Client: How does a nanobody grip a site that mixes positive charges, negative charges and hydrophobic side chains? The target is Ybl149 from Escherichia coli.

Target sequence: MNFTAPVILIEAGVAFFQATGKRRLLEVVCRLADHIDRVFGPDEDKLQGYPGHPEIELALMRLYEVTEEPRYLALTNYFVEQRGVQPHYYDQRI

Starting nanobody: DVQLQESGGGLVQAGGSLRLSCAASGSVSSFLSMGWWRQAPGKEREFVARIFSSGSTRLADSVKGRFTISIDSAENTLALQMNRLKPEDTAVYYCFAKDQRRYWGQGTQVTVSS

Here is the predicted structure of the unmutated complex.
């Protein structure tokens, strides 16, 4: 599965929000991330995450750091586990 | 800069209810999330409840079923409805909001007598 376009969009949405405080693009990329969350996962009828592009995990982690929505951390961890690499991200914020 | 002001604290008997409000100097809809933390004397500040711009909410296990967090867009306030209060709910309650930065109110005292 190719995540190049979603990665670029999510990173742009986060960066634009951080620079301007305007949420419109961030909200769009949040809906994109929510779509990815609905489509990929451990359930049998969902697509399995492909770990060939580590940038999706980094983009989702940046989205988590800005929004602090727990579901983006969970999705990040899902893709990290599918890749089989050791997690490098922080635990859920306390 | 953003200013948060809590109100609605006070003294209440165990089993009673209180409603806290938090007014913001800007629109409450402009934040990614808002919430409530509390601190009892001699304890660390602890999470109580949070509402995200998506509408999703989180509550601490110790308050689930008793507290409700909401945004009142017409009044431009964040609210915390606290029911079936217990003496262990006694604390200073702080309003929290986040956009690019984190903001805290000055706190409001809630005291629950037995």
């Amino acid at each position: 599965m190719n995540f190049t376009a979603p990665v670029i969009l999510i990173e742009a949405g986060v960066a634009f929000f951080q620079a301007t405080g305007k949420r419109r693009l961030l909200e769009v990329v949040c809906r994109l991330a929510d779509h990815i969350d609905r489509v990929f996962g451990p359930d049998e009828d969902k697509l399995q995450g492909y770990p060939g592009h580590p940038e999706i995990e980094l983009a989702l982690m940046r989205l988590y750091e800005v929004t602090e929505e727990p579901r983006y951390l969970a999705l990040t961890n899902y893709f990290v586990e599918q890749r089989g690499v050791q997690p490098h991200y922080y635990d859920q914020r306390i | 800069d953003v200013q948060l002001q809590e109100s609605g604290g006070g003294l209440v008997q165990a089993g009673g209810s209180l409603r806290l409000s938090c007014a913001a100097s800007g629109s409450v809809s402009s934040f990614l999330s808002m919430g409530w933390w509390r601190q009892a004397p001699g304890k660390e500040r602890e999470f109580v409840a949070r509402i995200f711009s998506s509408g999703s909410t989180r509550l601490a296990d110790s308050v689930k079923g008793r507290f409700t967090i909401s945004i009142d867009s017409a009044e431009n306030t964040l609210a915390l409805q606290m029911n079936r209060l217990k003496p262990e709910d006694t604390a200073v309650y702080y309003c929290f909001a986040k956009d690019q930065r984190r903001y805290w109110g000055q706190g409001t005292q809630v005291t629950v007598s037995s």

Consultant: It has to match each patch locally. The target presents basic Lys22 and Arg23 near hydrophobic Phe17 and Leu26, and an acidic loop carrying Glu68 and Glu69. Numbering is sequential along each chain, without an antibody scheme. All structures and binding effects here are computed, not measured.

Client: Every substitution is in the binder, and each variant is compared with the incumbent, the best design so far. What about serine 30 to asparagine with serine 53 to lysine, in CDR1 and CDR2? Ser30 grazes the target's Arg23, and Ser53 hydrogen-bonds to it.

Consultant: The variant ranks lower. Asn30 makes a backbone hydrogen bond to Arg23, but Lys53 trades its predecessor's bond for packing against a like charge. Repulsion is a plausible cause, though neither substitution is isolated.

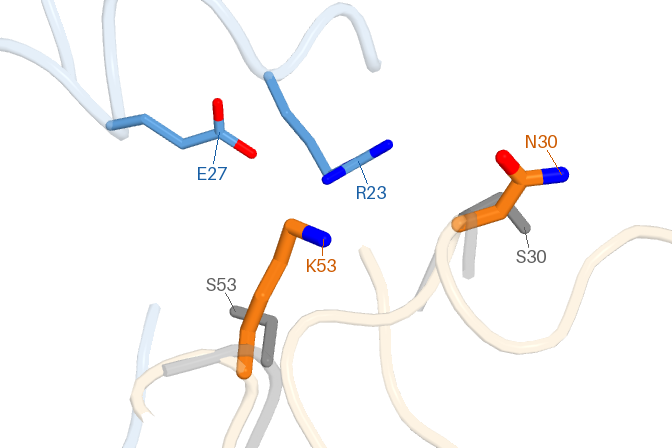
Serine 53 to lysine and serine 30 to asparagine near the target's Arg23 and Glu27, with old side chains gray, new ones orange and target residues blue. Here and below, any dashes link polar atoms that lie close in one sampled model; a bond that most other predictions lack is treated as absent in the text.

Client: And serine 30 to methionine with arginine 102 to phenylalanine? Arg102, in CDR3, forms a salt bridge with the target's Glu68.

Consultant: Computed binding goes down sharply, and no reliable pose emerges. Phenylalanine cannot pair with a carboxylate, which may matter, but methionine could also contribute.

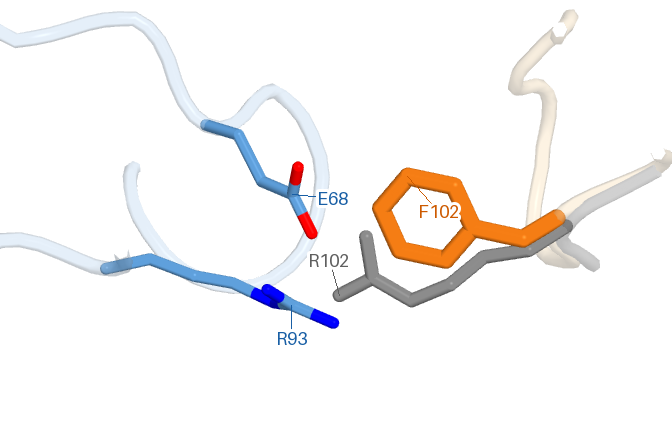
Arginine 102 to phenylalanine, overlaid on the incumbent's pose, with the target's Glu68 and Arg93.

Client: Take phenylalanine 31 to leucine with phenylalanine 52 to tryptophan. Phe31 bonds through its backbone to the target's Arg23, while Phe52 lies against Glu68, Glu69 and Pro70.

Consultant: This is predicted to improve binding, and the variant becomes the incumbent. Leu31 keeps the backbone bond. Trp52 keeps the packing and adds a hydrogen bond to the backbone of the target's Thr67, presumably through the indole NH that phenylalanine lacks. Elsewhere, the binder's Ser30 reaches Gly21, and its Trp37 and Phe47 reach Ile94. The credit belongs to the pair.

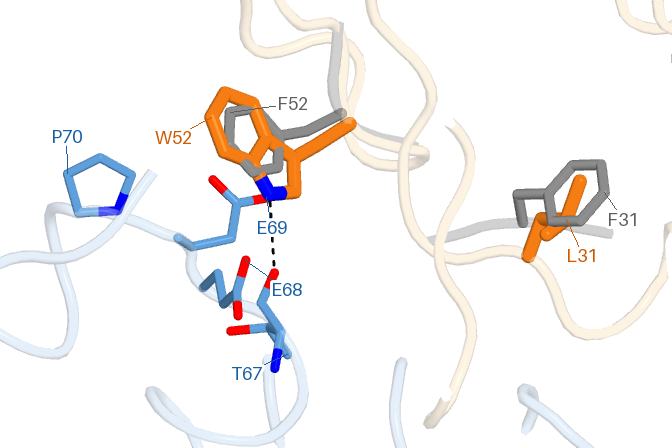
Phenylalanine 52 to tryptophan and phenylalanine 31 to leucine, with the target's Thr67 through Pro70.

Client: What of leucine 32 to glycine? Leu32 nestles against the target's Phe17, Arg23, Leu26 and Val66.

Consultant: It is predicted to be harmful. Gly32 only brushes Arg23, and the binder's Ser29 and Leu31 lose their backbone bonds to that arginine. Leucine probably both covers the hydrophobic patch and holds CDR1 in place.

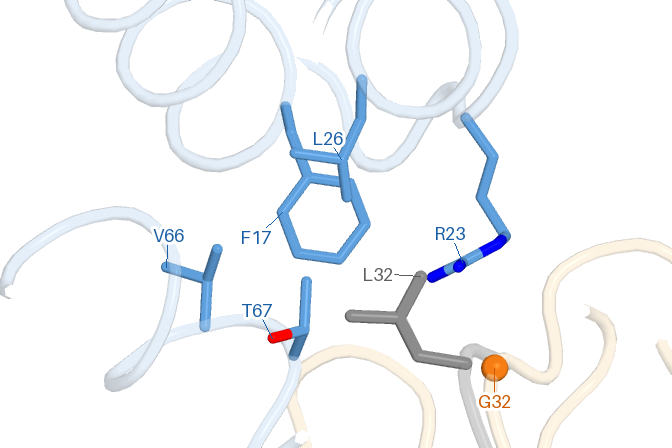
Leucine 32 to glycine, with the target's Phe17, Arg23, Leu26 and Val66.

Client: How does arginine 102 to histidine fare, given the salt bridge to the target's Glu68?

Consultant: It is predicted to be harmless, with no clear gain, so the incumbent stays. His102 hydrogen-bonds to Glu68, suggesting that a polar partner can suffice without a full charge.

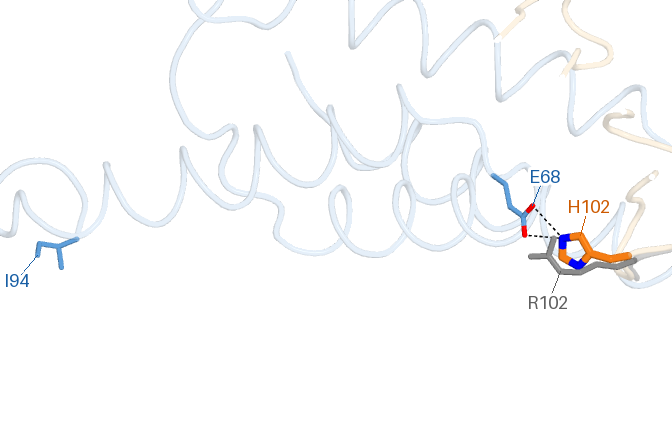
Arginine 102 to histidine, with the target's Glu68 and Ile94.

Client: Consider arginine 50 to tyrosine with serine 54 to glutamate, both in CDR2. Arg50 packs and forms a salt bridge with the target's Glu68, and Ser54 hydrogen-bonds to Glu69.

Consultant: That ranks far lower, with no dependable pose. Removing a positive charge while adding a negative one probably suits this acidic loop poorly.

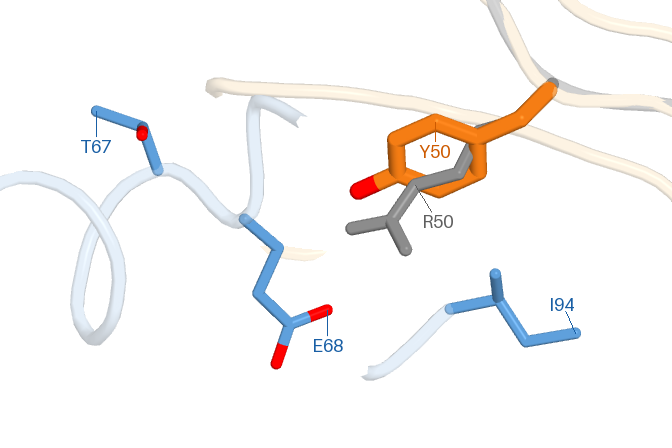
Arginine 50 to tyrosine, overlaid on the incumbent's pose, with the target's Thr67, Glu68 and Ile94.

Client: What does serine 30 to aspartate do? Ser30 now rests on the target's Gly21.

Consultant: Computed binding goes up, making this the incumbent. Asp30 contacts Gly21, Lys22 and Arg23 and hydrogen-bonds to the Arg23 backbone, although the binder's contacts with Ile94 and Gln18 disappear. A carboxylate likely suits this basic stretch, even without a modelled salt bridge.

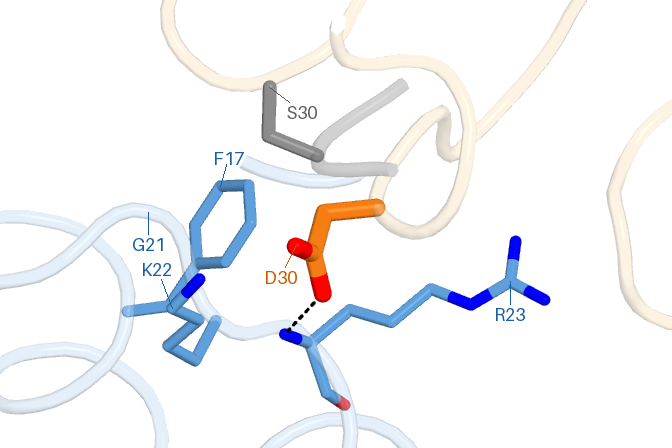
Serine 30 to aspartate, with the target's Gly21, Lys22 and Arg23.

Client: Suppose aspartate 30 to phenylalanine accompanies arginine 102 to tyrosine. The old residues hold the target's Gly21 to Arg23 stretch and Glu68, respectively.

Consultant: The pair is predicted to impair binding severely, and the pose becomes uncertain. Bulky rings replace charged partners at both patches, so either could be responsible.

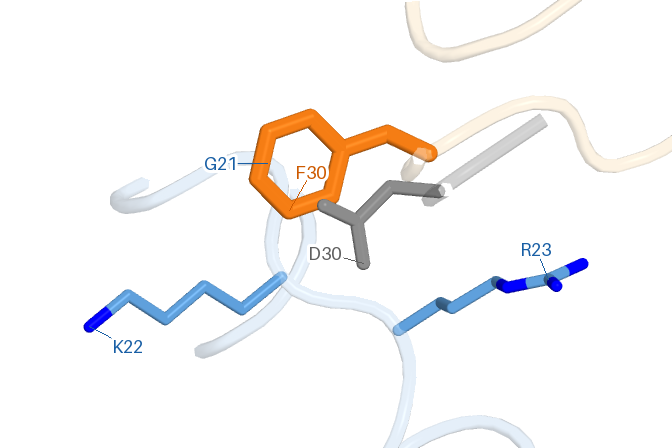
Aspartate 30 to phenylalanine, with the target's Gly21, Lys22 and Arg23.

Client: And aspartate 30 to glutamate, at that same basic stretch?

Consultant: Computed binding is essentially unchanged, and Asp30 stays. Glu30 no longer packs against the target's Arg23, but keeps the bond to its backbone and the contacts with Gly21 and Lys22. The acidic group seems to matter more than its reach.

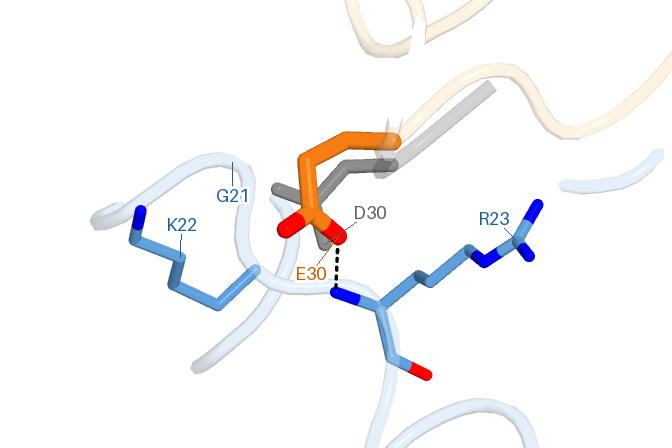
Aspartate 30 to glutamate, with the target's Gly21, Lys22 and Arg23.

Client: What about arginine 58 to asparagine? Arg58, in CDR2, leans on the target's Pro70.

Consultant: The variant ranks lower. Asn58 makes no lasting contact with the target, probably because it is too short to reach the proline ring.

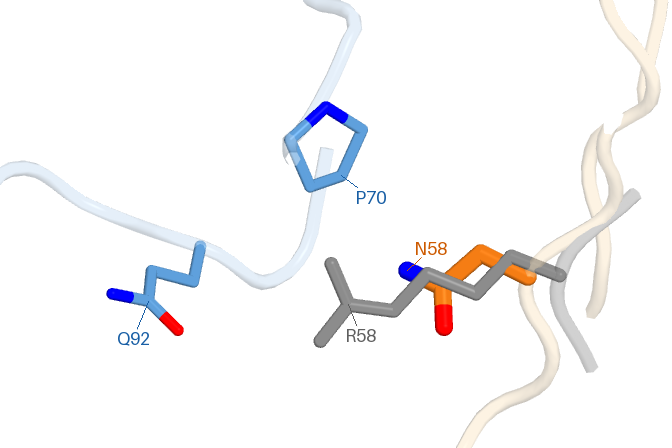
Arginine 58 to asparagine, with the target's Pro70 and Gln92.

Client: Take serine 54 to tyrosine with lysine 98 to tryptophan. Ser54 bonds to the target's Glu69, while Lys98, in CDR3, bonds to the Val66 backbone and lies against Glu68.

Consultant: Computed binding goes down steeply, leaving no trustworthy pose. The rings may crowd the loop, and a positive charge near Glu68 is lost, but these effects cannot be separated.

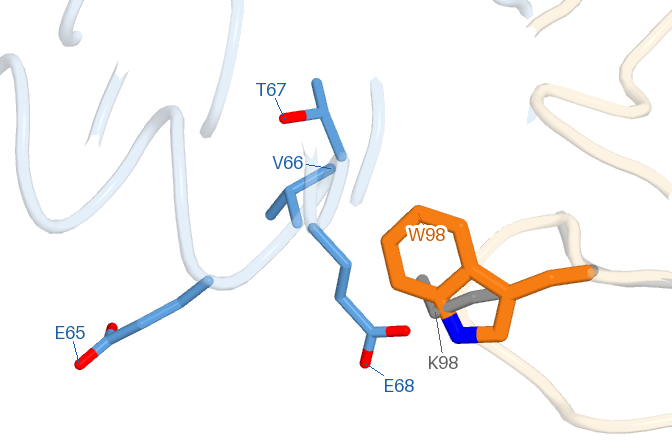
Lysine 98 to tryptophan, overlaid on the incumbent's pose, with the target's Glu65 through Glu68.

Client: What happens with aspartate 30 to serine and tryptophan 52 to phenylalanine? The old residues bond to the target's backbone at Arg23 and Thr67.

Consultant: Together they are predicted to be harmful. Ser30 touches only Gly21, and Phe52 retains its packing without the Thr67 bond. Losing both bonds is a likely explanation, consistent with the earlier gain from aspartate alone.

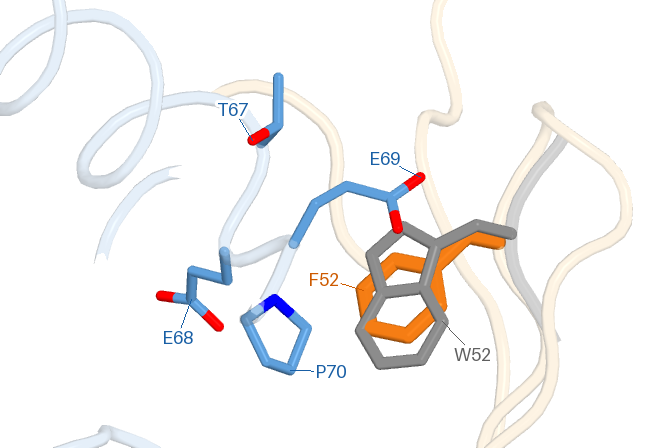
Tryptophan 52 to phenylalanine, with the target's Thr67 through Pro70.

Client: And aspartate 30 to asparagine with serine 54 to aspartate? Their present partners are the target's basic stretch and Glu69.

Consultant: This ranks much lower, and no pose is convincing. An acid leaves the basic patch while another appears beside a glutamate, so charge mismatch is a reasonable inference.

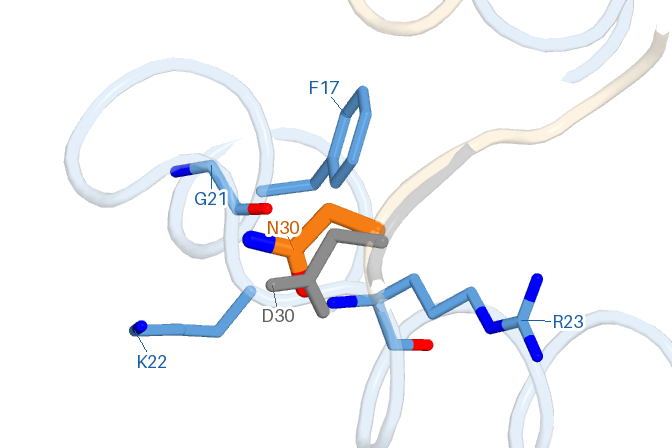
Aspartate 30 to asparagine, overlaid on the incumbent's pose, with the target's Gly21, Lys22 and Arg23.

Client: Consider tryptophan 52 to arginine with serine 54 to alanine. Trp52 covers the target's Glu68 to Pro70 and bonds to Thr67, and Ser54 bonds to Glu69.

Consultant: They are predicted to impair binding greatly, with no settled pose. Added positive charge apparently cannot make up for losing the ring and the hydroxyl together. Even small alanine accompanies a large loss at position 54, so crowding or repulsion there need not be the whole story.

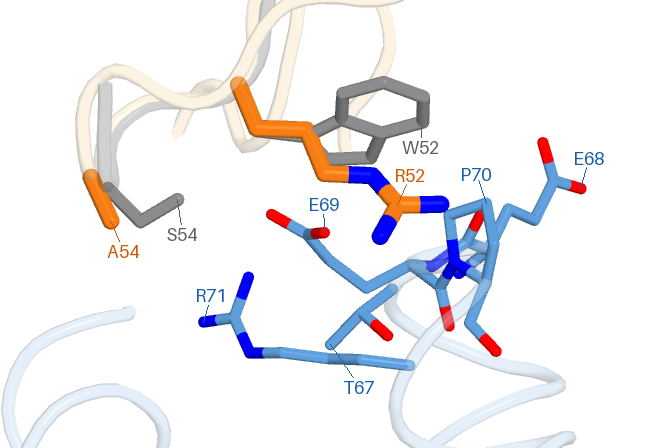
Tryptophan 52 to arginine and serine 54 to alanine, overlaid on the incumbent's pose, with the target's Thr67 through Arg71.

Client: How about leucine 32 to glutamine? Leu32 currently touches the target's Phe17, Arg23 and Leu26.

Consultant: Computed binding goes down a long way. Gln32 instead contacts Thr67 and bonds to Glu69, while the binder's Ser54 loses its own Glu69 bond. As with glycine, the hydrophobic contacts vanish, and a new polar bond seems a poor exchange.

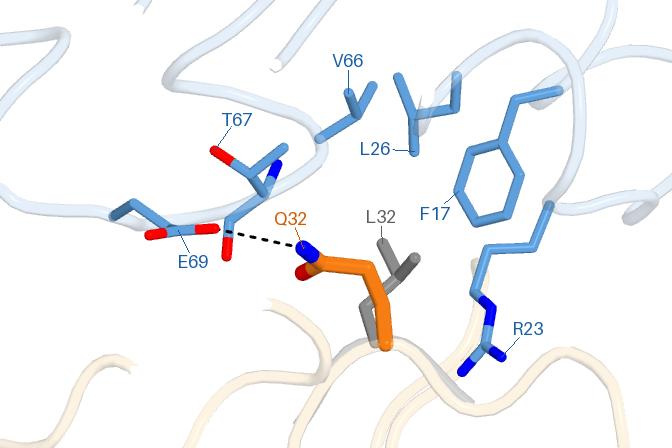
Leucine 32 to glutamine, with the target's Phe17, Arg23, Leu26, Thr67 and Glu69.

Client: What of tryptophan 52 to phenylalanine with serine 53 to isoleucine? Trp52 has its loop packing and Thr67 bond, while Ser53 now only skims the target's Arg23 and Glu27.

Consultant: The variant ranks about level, so the incumbent stays. Phe52 gives up the Thr67 bond, but Ile53 packs against Arg23 and Glu27, and the binder's Ser54 gains a bond to Arg71. These changes may offset one another.

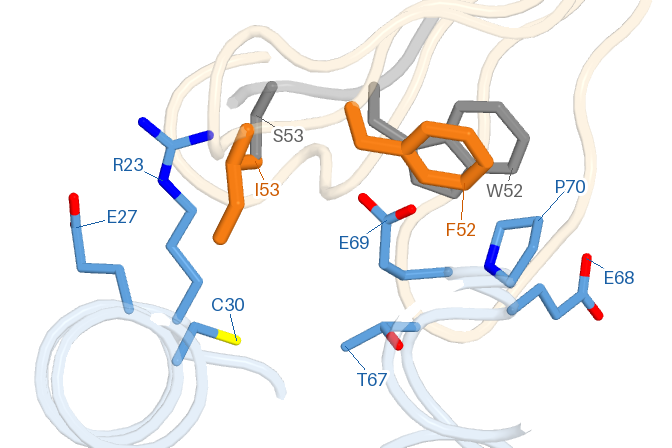
Tryptophan 52 to phenylalanine and serine 53 to isoleucine, with the target's Arg23, Glu27 and Thr67 through Pro70.

Client: Which design is best overall?

Consultant: The one carrying serine 30 to aspartate, phenylalanine 31 to leucine and phenylalanine 52 to tryptophan. It ranks far higher than the start, and its predicted interface is moderately confident.

Final nanobody: DVQLQESGGGLVQAGGSLRLSCAASGSVSDLLSMGWWRQAPGKEREFVARIWSSGSTRLADSVKGRFTISIDSAENTLALQMNRLKPEDTAVYYCFAKDQRRYWGQGTQVTVSS

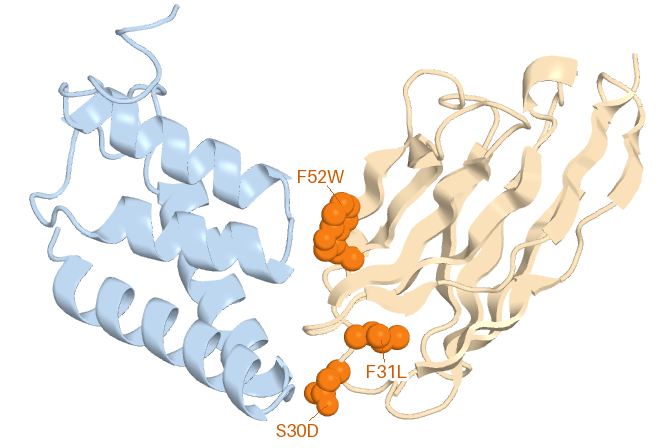
The whole final complex, with the target pale blue, the binder pale orange and side chains that differ from the start as orange spheres.

Client: What does this target want from a binder?

Consultant: In CDR1, the predictions favor an acid at position 30 beside the target's Lys22 and Arg23, backbone bonds from positions 29 and 31 to Arg23, and hydrophobic leucine at 32 against Phe17 and Leu26. Along the target's acidic loop, they favor an aromatic at 52, with tryptophan adding a hydrogen bond, a long arginine at 58, and arginine or histidine at 102. The binder's Arg50, Ser54 and Lys98 look worth keeping, though each is only changed in pairs.

They disfavor shrinking position 32 or making it polar, and shortening 58. Less certainly, they argue against positive charge beside the target's Arg23, acids beside its Glu69, and bulky rings in place of the binder's charged contacts.